Reading a nanobody interface, change by change

The target, a periplasmic heavy metal sensor from Bacteroidota (possibly one domain of it): MKKLIILWVMVMLTWSVNAQPHKEDDRTAALRIAFLTKYLELTPAESEKFWPVYNEMRAAGKAEMDKFKERLDKKDPATMSDAELEQLLNAQLENEQAMLNIKKAYLQKFKTVLPLQKVWQLSTAEEAFRRELLQHVRDRRDGPGAPPPGERRGPSEDLRYQH

The starting nanobody: QVQLVESGGGVVQPGRSLRLSCAASGSVSSILLMGWYRQAPGKQRELVASIFIRFGITNYADSVKGRFTISRDNSKNTMYLQMNSLKPEDTAVYYCYALDIVRVSADELEFDDYWGQGTQVTVSS

In silico complex, binder last:
């Protein structure tokens, strides 16, 4: 099986489920705010207009994803009939379409509050945020003052949880 | 392991200033974000201010914007909270906080939290 084909599919799935729910808490939200402010180089004026729109988009995406998760939480797919599985597959595609529609609507709104160059940067922000956090974990493991390898807490970039 | 030690709390009149300090020791290179939380009697602990260490980006609760300033002295591994124009509503125990990320997975981030012992700030006439 070709690794390039698998990697390409994983990349496409990441984009199509870019709205995949992450269980974000206040700590993750604070990190995301700090990261985006730096990544987009938001001025105070831009920040004032940007964050209400961004938070609205995030809430809309969460609401749509919660609807899909509710369907998944009701039943184990392994116990579903063919008819139930078809409905679930259609619901998954409907969720992906709804998430795309949200992205399209908020692209138009972001264009009214940010320069288009920064709107482009926003489109790559999620991957950049994830990359920054992974880099931090790598630096923590191997950087100055790092504990000996046998004393590190929990999984890190040691390949047990590759994604 | 990270240890956090706060200082600078006290009793002041409204409109006055205080400066809190938090000294960090231990595995300080692992810290991603530092900040200050506060908890008033009968209320939930709330974020007051934070600083993202790598880039120095700050964030503030709306109730303190323009009055409080978070800063950091990298050479001393010390974080500060300058609290100006203090109000009775700022009365709380203030906690130094540090955050590290232990693991990044497809669904979730795993964190380690570190907390100071807390320092009392009382704003009253």
């Amino acid at each position: 099986m070709k690794k390039l084909i698998i990697l390409w599919v994983m990349v496409m799935l990441t984009w199509s489920v870019n709205a995949q729910p992450h269980k974000e808490d206040d700590r993750t939200a604070a990190l995301r705010i700090a990261f985006l402010t730096k990544y987009l180089e938001l001025t105070p004026a831009e920040s004032e207009k940007f964050w209400p729109v961004y938070n609205e988009m995030r809430a809309a995406g969460k609401a749509e994803m919660d609807k899909f998760k509710e369907r998944l939480d009701k039943k184990d797919p392994a116990t579903m009939s063919d008819a139930e599985l078809e409905q679930l597959l259609n619901a998954q595609l409907e969720n992906e379409q709804a998430m795309l529609n949200i992205k399209k609507a908020y692209l138009q709104k972001f264009k009214t509050v940010l320069p288009l160059q920064k709107v482009w940067q926003l489109s790559t922000a999620e991957e950049a945020f994830r990359r920054e956090l992974l880099q931090h974990v790598r630096d923590r493991r191997d950087g100055p003052g790092a504990p000996p390898p046998g004393e590190r807490r929990g999984p890190s970039e040691d390949l047990r949880y590759q994604h | 392991q990270v240890q956090l030690v706060e200082s600078g709390g006290g009793v002041v009149q409204p409109g006055r200033s205080l400066r809190l300090s938090c000294a960090a020791s231990g595995s300080v290179s692992s810290i991603l974000l530092m900040g200050w939380y506060r908890q008033a009697p009968g209320k939930q602990r709330e974020l007051v201010a934070s600083i993202f260490i790598r880039f120095g980006i700050t964030n503030y609760a709306d109730s303190v914007k323009g009055r409080f300033t978070i800063s950091r002295d990298n050479s001393k591994n010390t974080m500060y909270l300058q609290m100006n124009s203090l109000k009775p509503e700022d009365t709380a125990v203030y906690y130094c906080y540090a955050l590290d990320i232990v693991r990044v997975s497809a669904d979730e981030l795993e964190f380690d939290d570190y907390w100071g012992q807390g320092t009392q700030v009382t704003v009253s006439s």

The site lies mainly on two helical stretches of the target, Asp26 to Lys38 and Arg130 to Arg140. Numbering runs sequentially along each chain, without an antibody scheme. All structures and outcomes here come from prediction, and none from experiment. Each design alters the best one so far, called the reference. The first reference is the starting nanobody, which the model cannot place with confidence.

1. Problem: S27N+S105L replaces serines in CDR1 and CDR3, neither with a reliable target partner. What do an amide and a hydrophobic side chain do here? Solution: The predicted effect is neutral. The placement remains uncertain, and the reference stays.

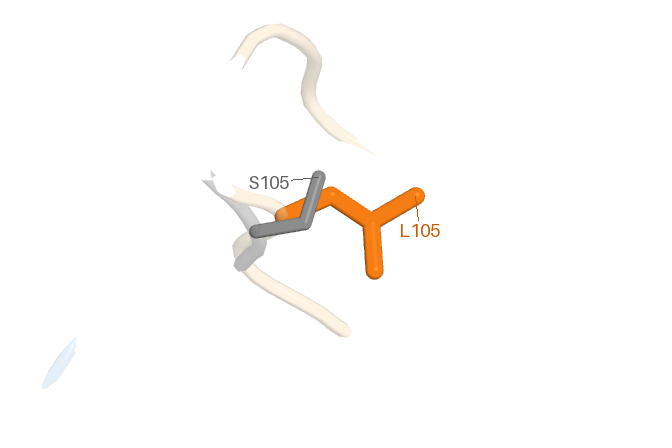
S105L, with the old binder laid onto the new pose and no target residue near enough to draw; close-ups show old side chains gray, new ones orange and target residues blue. These views use one predicted model apiece and draw its polar contacts as dashes; the text counts only contacts that most of the models share.

2. Problem: D107N removes a negative charge from CDR3, where Asp107 has no dependable contacts. Does the charge matter? Solution: The predicted effect is negligible. There is still no trustworthy pose to interpret, and the change is dropped.

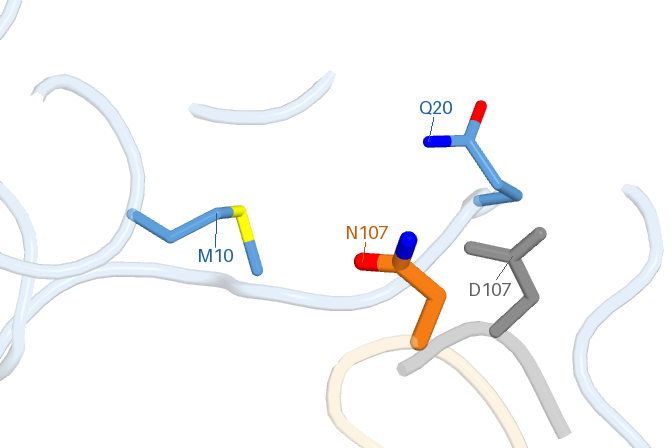
D107N beside target Met10 and Gln20.

3. Problem: I101L moves a side-chain branch in CDR3. Ile101 has no established partner, so what follows from swapping isomers? Solution: The predicted effect is positive, making this the reference. A pose emerges with Leu101 against target Leu133 and Val137. Branching farther from the backbone probably suits this hydrophobic patch.

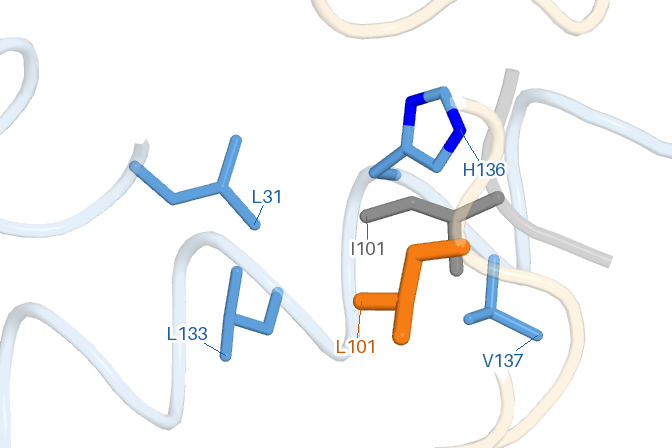
I101L with target Leu31, Leu133, His136 and Val137.

4. Problem: L32I makes the opposite swap in CDR1, where Leu32 rests on target Leu31 and His136. How does it fare? Solution: Here the predicted effect is positive, and the change is kept. Ile32 has the same partners, but the pose shifts, bringing binder Arg54 against target His136 and binder Phe111 against target Thr28. The benefit may come from this reseating.

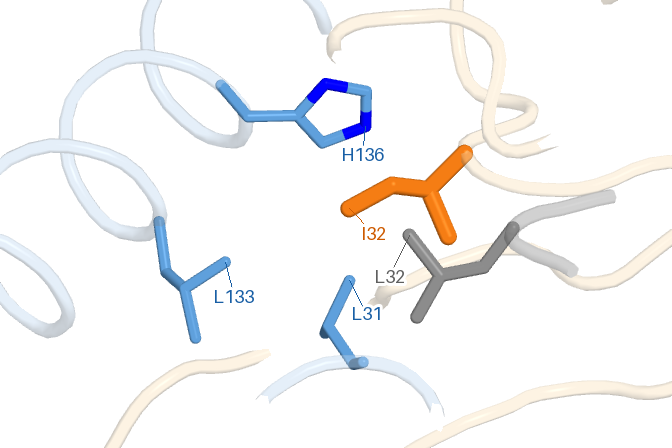
L32I with target Leu31, Leu133 and His136.

5. Problem: Consider S30D+I32V+V104E+D113N. Ser30 makes a backbone hydrogen bond with target His136 and touches Arg140, while Ile32 meets target Leu31 and His136. In CDR3, Val104 lies on target Leu133 and Leu134, and Asp113 forms a salt bridge with target Arg27. What happens? Solution: The predicted effect is strongly negative, so the reference stands. No reliable pose survives. Lost hydrophobic packing and the lost charge pair are plausible causes, but cannot be separated.

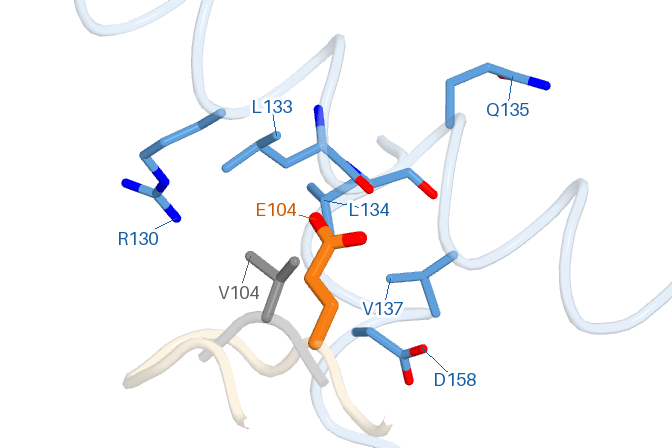
V104E laid onto the earlier pose, with target Arg130, Leu133, Leu134 and Val137.

6. Problem: E110Y+D113T replaces two CDR3 acids. Glu110 has no consistent partner, and Asp113 pairs with target Arg27. What is the result? Solution: The design is discarded, as the predicted effect is strongly negative. The model can no longer place it. Both designs lacking Asp113 lose their pose, suggesting that its salt bridge matters, though neither isolates it.

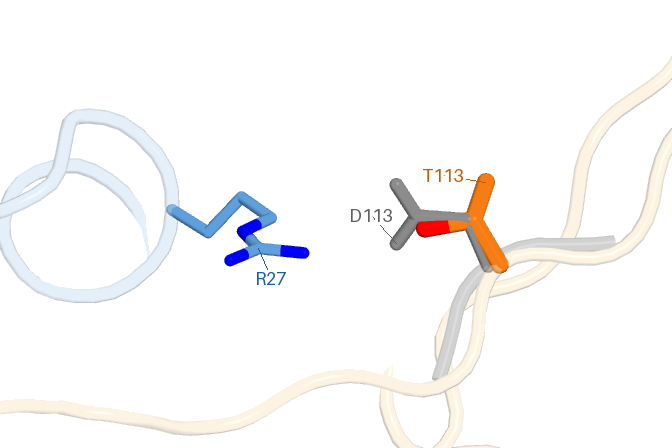
D113T laid onto the earlier pose, with target Arg27.

7. Problem: F52S+R54K+V102I+S105T spans CDR2 and CDR3. Phe52 covers target Ala30, Leu31 and Ala34. Arg54 packs against target Glu132 and His136, with salt bridges to Glu132 and Asp139. Val102 grazes target Val137 and Arg140, and Ser105 has no regular partner. How does the combination do? Solution: Its predicted effect is positive, and all four changes carry forward. Ser52 only brushes Ala34, Lys54 retains its partners except Asp139, and Ile102 still just grazes the target. Thr105 gains a backbone hydrogen bond with target Arg130. In the shifted pose, binder Leu33 reaches target Leu31 and binder Phe55 reaches target Phe129. These gains may outweigh the losses, but no single change earns the credit.

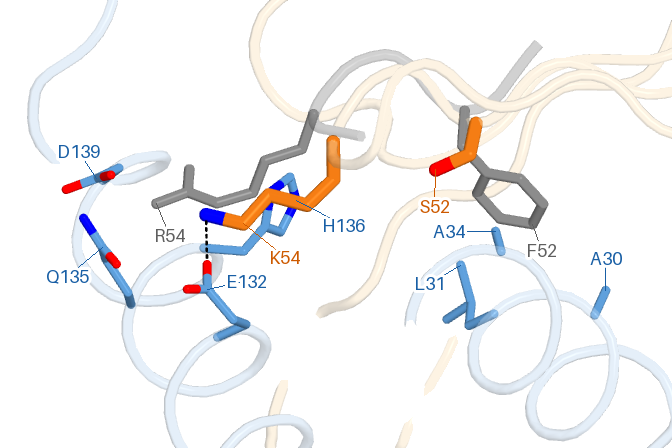
R54K and F52S with target Ala30, Leu31, Ala34, Glu132, His136 and Asp139.

8. Problem: L109I swaps isomers at a CDR3 residue lying on target Thr28 and Leu133. Which shape is preferred? Solution: The predicted effect is negative, so leucine stays. Ile109 trades Thr28 for Arg130. Despite new contacts elsewhere, binder Leu99 and Phe111 lose their packing on target Arg27, so the earlier branch may pull CDR3 off that helix.

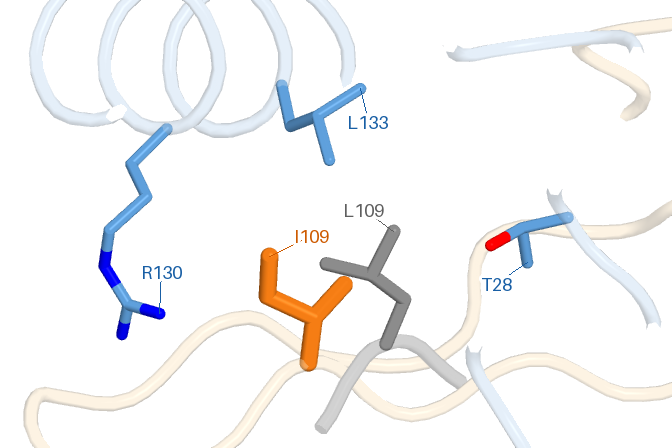
L109I with target Thr28, Arg130 and Leu133.

9. Problem: Take I31G+L99Y+D100G+F111M. CDR1's Ile31 skims target His136. In CDR3, Leu99 and Phe111 both meet target Arg27 and Leu31, and Asp100 forms a salt bridge with target Arg140. What should we expect? Solution: A strongly negative predicted effect leaves the reference in place. The pose becomes uncertain. Two glycines may loosen the loops, while a charge pair disappears and the packing around Arg27 is disturbed.

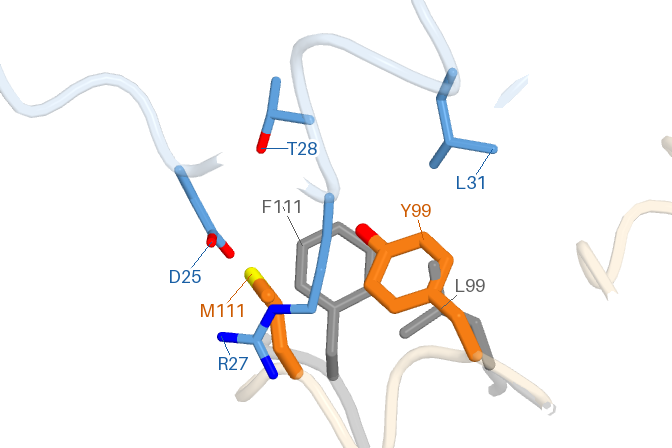
F111M and L99Y laid onto the earlier pose, with target Asp25, Arg27, Thr28 and Leu31.

10. Problem: F55Y+T58P alters CDR2. Phe55 touches target Ala34, Phe35, Phe129 and Glu132, while Thr58 has no lasting contact. What do a hydroxyl and a proline bring? Solution: The predicted effect is positive, and this becomes the reference. Tyr55 packs against target Lys38 and Glu132 and hydrogen-bonds to the latter. Binder Tyr97 settles on target Arg27, and binder Asp100 and Ile102 on target Arg140, though binder Lys54 loses its packing on Glu132. The hydroxyl probably suits these charged neighbours, but Pro58, without a steady partner, could help by stiffening the loop.

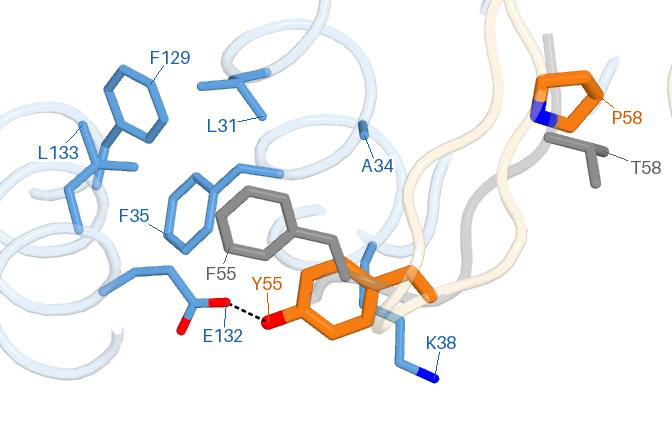
F55Y and T58P with target Ala34, Phe35, Lys38, Phe129 and Glu132.

11. Problem: D112E lengthens a CDR3 acid that has no stable target contact. Does reach matter? Solution: The predicted effect is neutral, and the change is left out. Glu112 finds no partner either. The pose moves and binder Ser29 loses a hydrogen bond to the backbone of target Gly145, apparently at little cost.

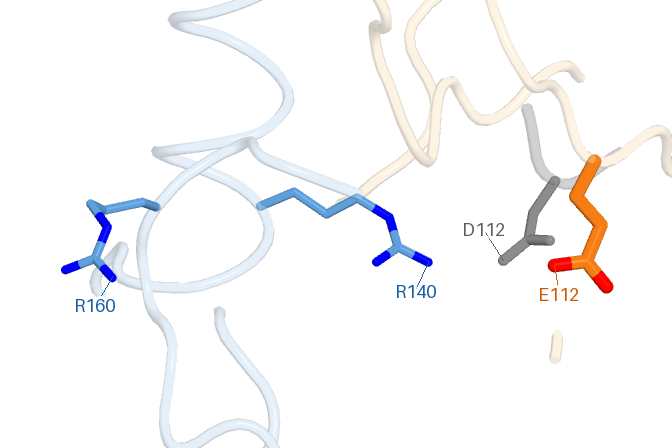
D112E with target Arg140 and Arg160.

12. Problem: A106E puts an acid in CDR3 where Ala106 grazes target Arg130. How does the interface respond? Solution: With a negligible predicted effect, the reference holds. Glu106 also merely grazes Arg130, and binder Ser29 and Asp100 each lose a contact. Nearby opposite charges do not guarantee a salt bridge.

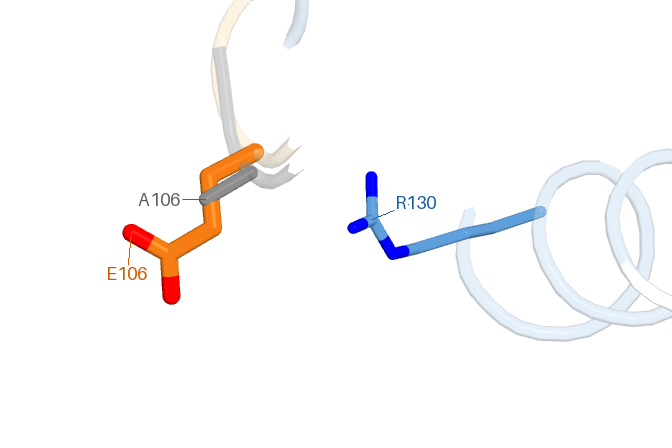
A106E with target Arg130.

13. Problem: S27V+S50Y+Y55R+D100Y touches all three CDRs. Ser27 has no steady partner, and Ser50 brushes target Ala30. Tyr55 meets target Lys38 and hydrogen-bonds to Glu132, while Asp100 packs and pairs with target Arg140. What follows? Solution: The predicted effect is strongly negative, and nothing is kept. No dependable pose remains. Arg55 might repel Lys38 and Tyr50 might crowd Ala30. As in design 9, the Asp100 salt bridge is also sacrificed.

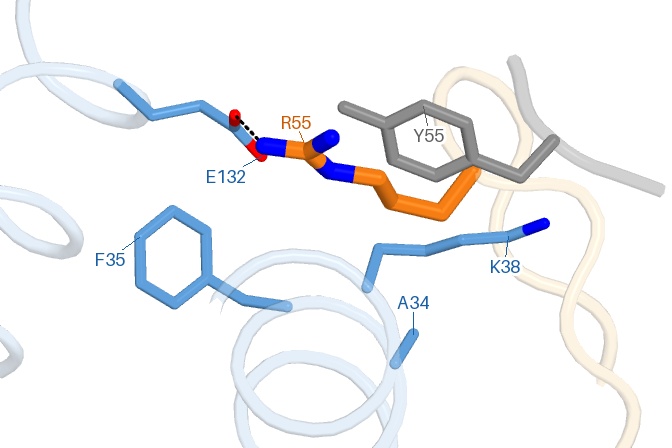
Y55R with target Ala34, Phe35, Lys38 and Glu132.

14. Problem: Now try S30D+R103W+V104E+F111Y. Ser30 touches target Arg140 and makes a backbone hydrogen bond with His136, and Arg103 skims target Val137. Val104 covers target Leu133 and Leu134, and Phe111 covers target Arg27 and Leu31. Where does this lead? Solution: The predicted effect is negative, so the reference is unchanged. Yet Asp30 and Glu104 form salt bridges with target Arg140 and Arg130 respectively, Trp103 reaches target Arg141 and Gly154, and Tyr111 adds a hydrogen bond to target Thr28. These gains may not repay the hydrophobic packing lost with Val104, a loss shared with design 5.

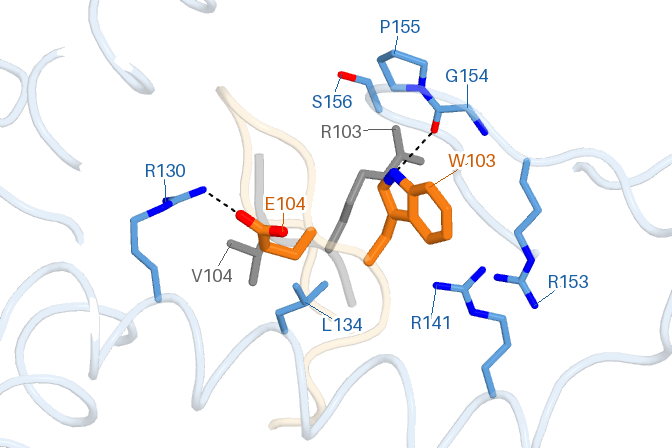
V104E and R103W with target Arg130, Leu134, Arg141 and Gly154.

15. Problem: R103A trims a long, charged CDR3 side chain that lightly touches target Val137. What does that do? Solution: The predicted effect is neutral, and the reference stays. The pose shifts, but Ala103 makes the same faint contact, suggesting that the arginine contributes little.

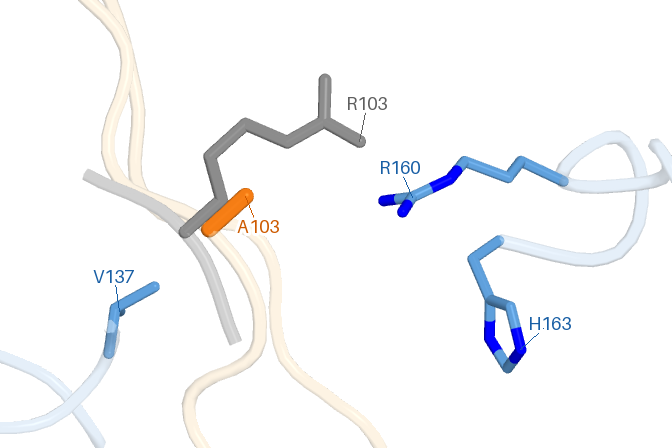
R103A with target Val137, Arg160 and His163.

16. Problem: L99A+R103A combines that trim with another in CDR3, where Leu99 rests on target Arg27. How does the pair fare? Solution: This time the predicted effect is positive, and both changes are kept. Ala99 only brushes Arg27, but binder Leu33 and Asp113 now pack against it, and binder Tyr55 reaches target Ala34. Binder Ser29 and Ser30 each lose a contact. Since R103A alone is neutral, L99A probably drives the gain, perhaps by making room around Arg27.

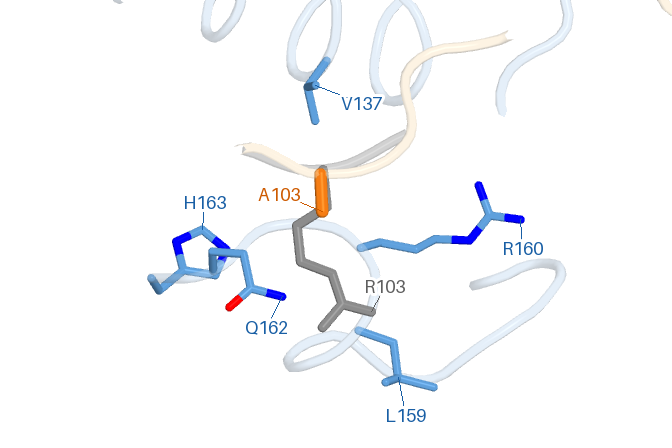
R103A with target Val137, Leu159, Arg160, Gln162 and His163.

Design 16 is the best overall, with a large predicted improvement over the start and a moderately confident interface. It carries L32I+F52S+R54K+F55Y+T58P+L99A+I101L+V102I+R103A+S105T.

Its sequence: QVQLVESGGGVVQPGRSLRLSCAASGSVSSIILMGWYRQAPGKQRELVASISIKYGIPNYADSVKGRFTISRDNSKNTMYLQMNSLKPEDTAVYYCYAADLIAVTADELEFDDYWGQGTQVTVSS

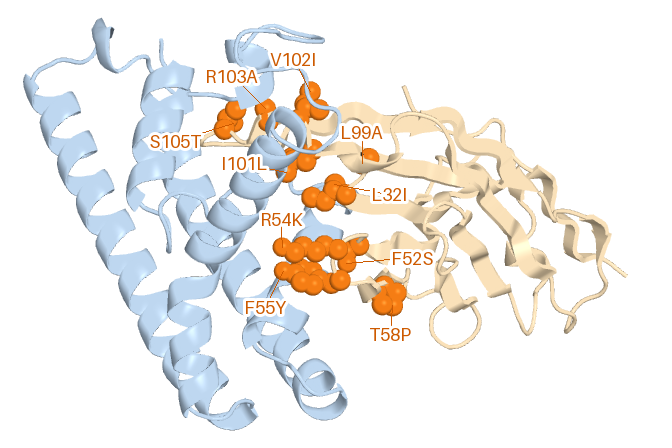
The final complex, target pale blue and binder pale orange, with side chains that differ from the start as orange spheres.

What does this target want? The predictions favor a hydrophobic core with carefully chosen shapes. Binder Leu101, Val104 and Leu109 cover target Leu133 and its neighbours, while binder Ile32, Leu33 and Phe111 gather around target Leu31. Around that core they favor matched charges: acids at binder positions 100 and 113 for target Arg140 and Arg27, and a base at 54 for target Glu132. Binder Tyr55 also hydrogen-bonds to Glu132, and binder Ser30 and Thr105 make backbone hydrogen bonds with target His136 and Arg130. A small side chain appears to suit binder position 99.

The predictions disfavor isoleucine at binder position 109 and, on the evidence of combined changes only, removing Asp100 or Asp113 or putting a charge at 104. Changes at the loosely engaged binder positions 103, 106 and 112 offer little on their own.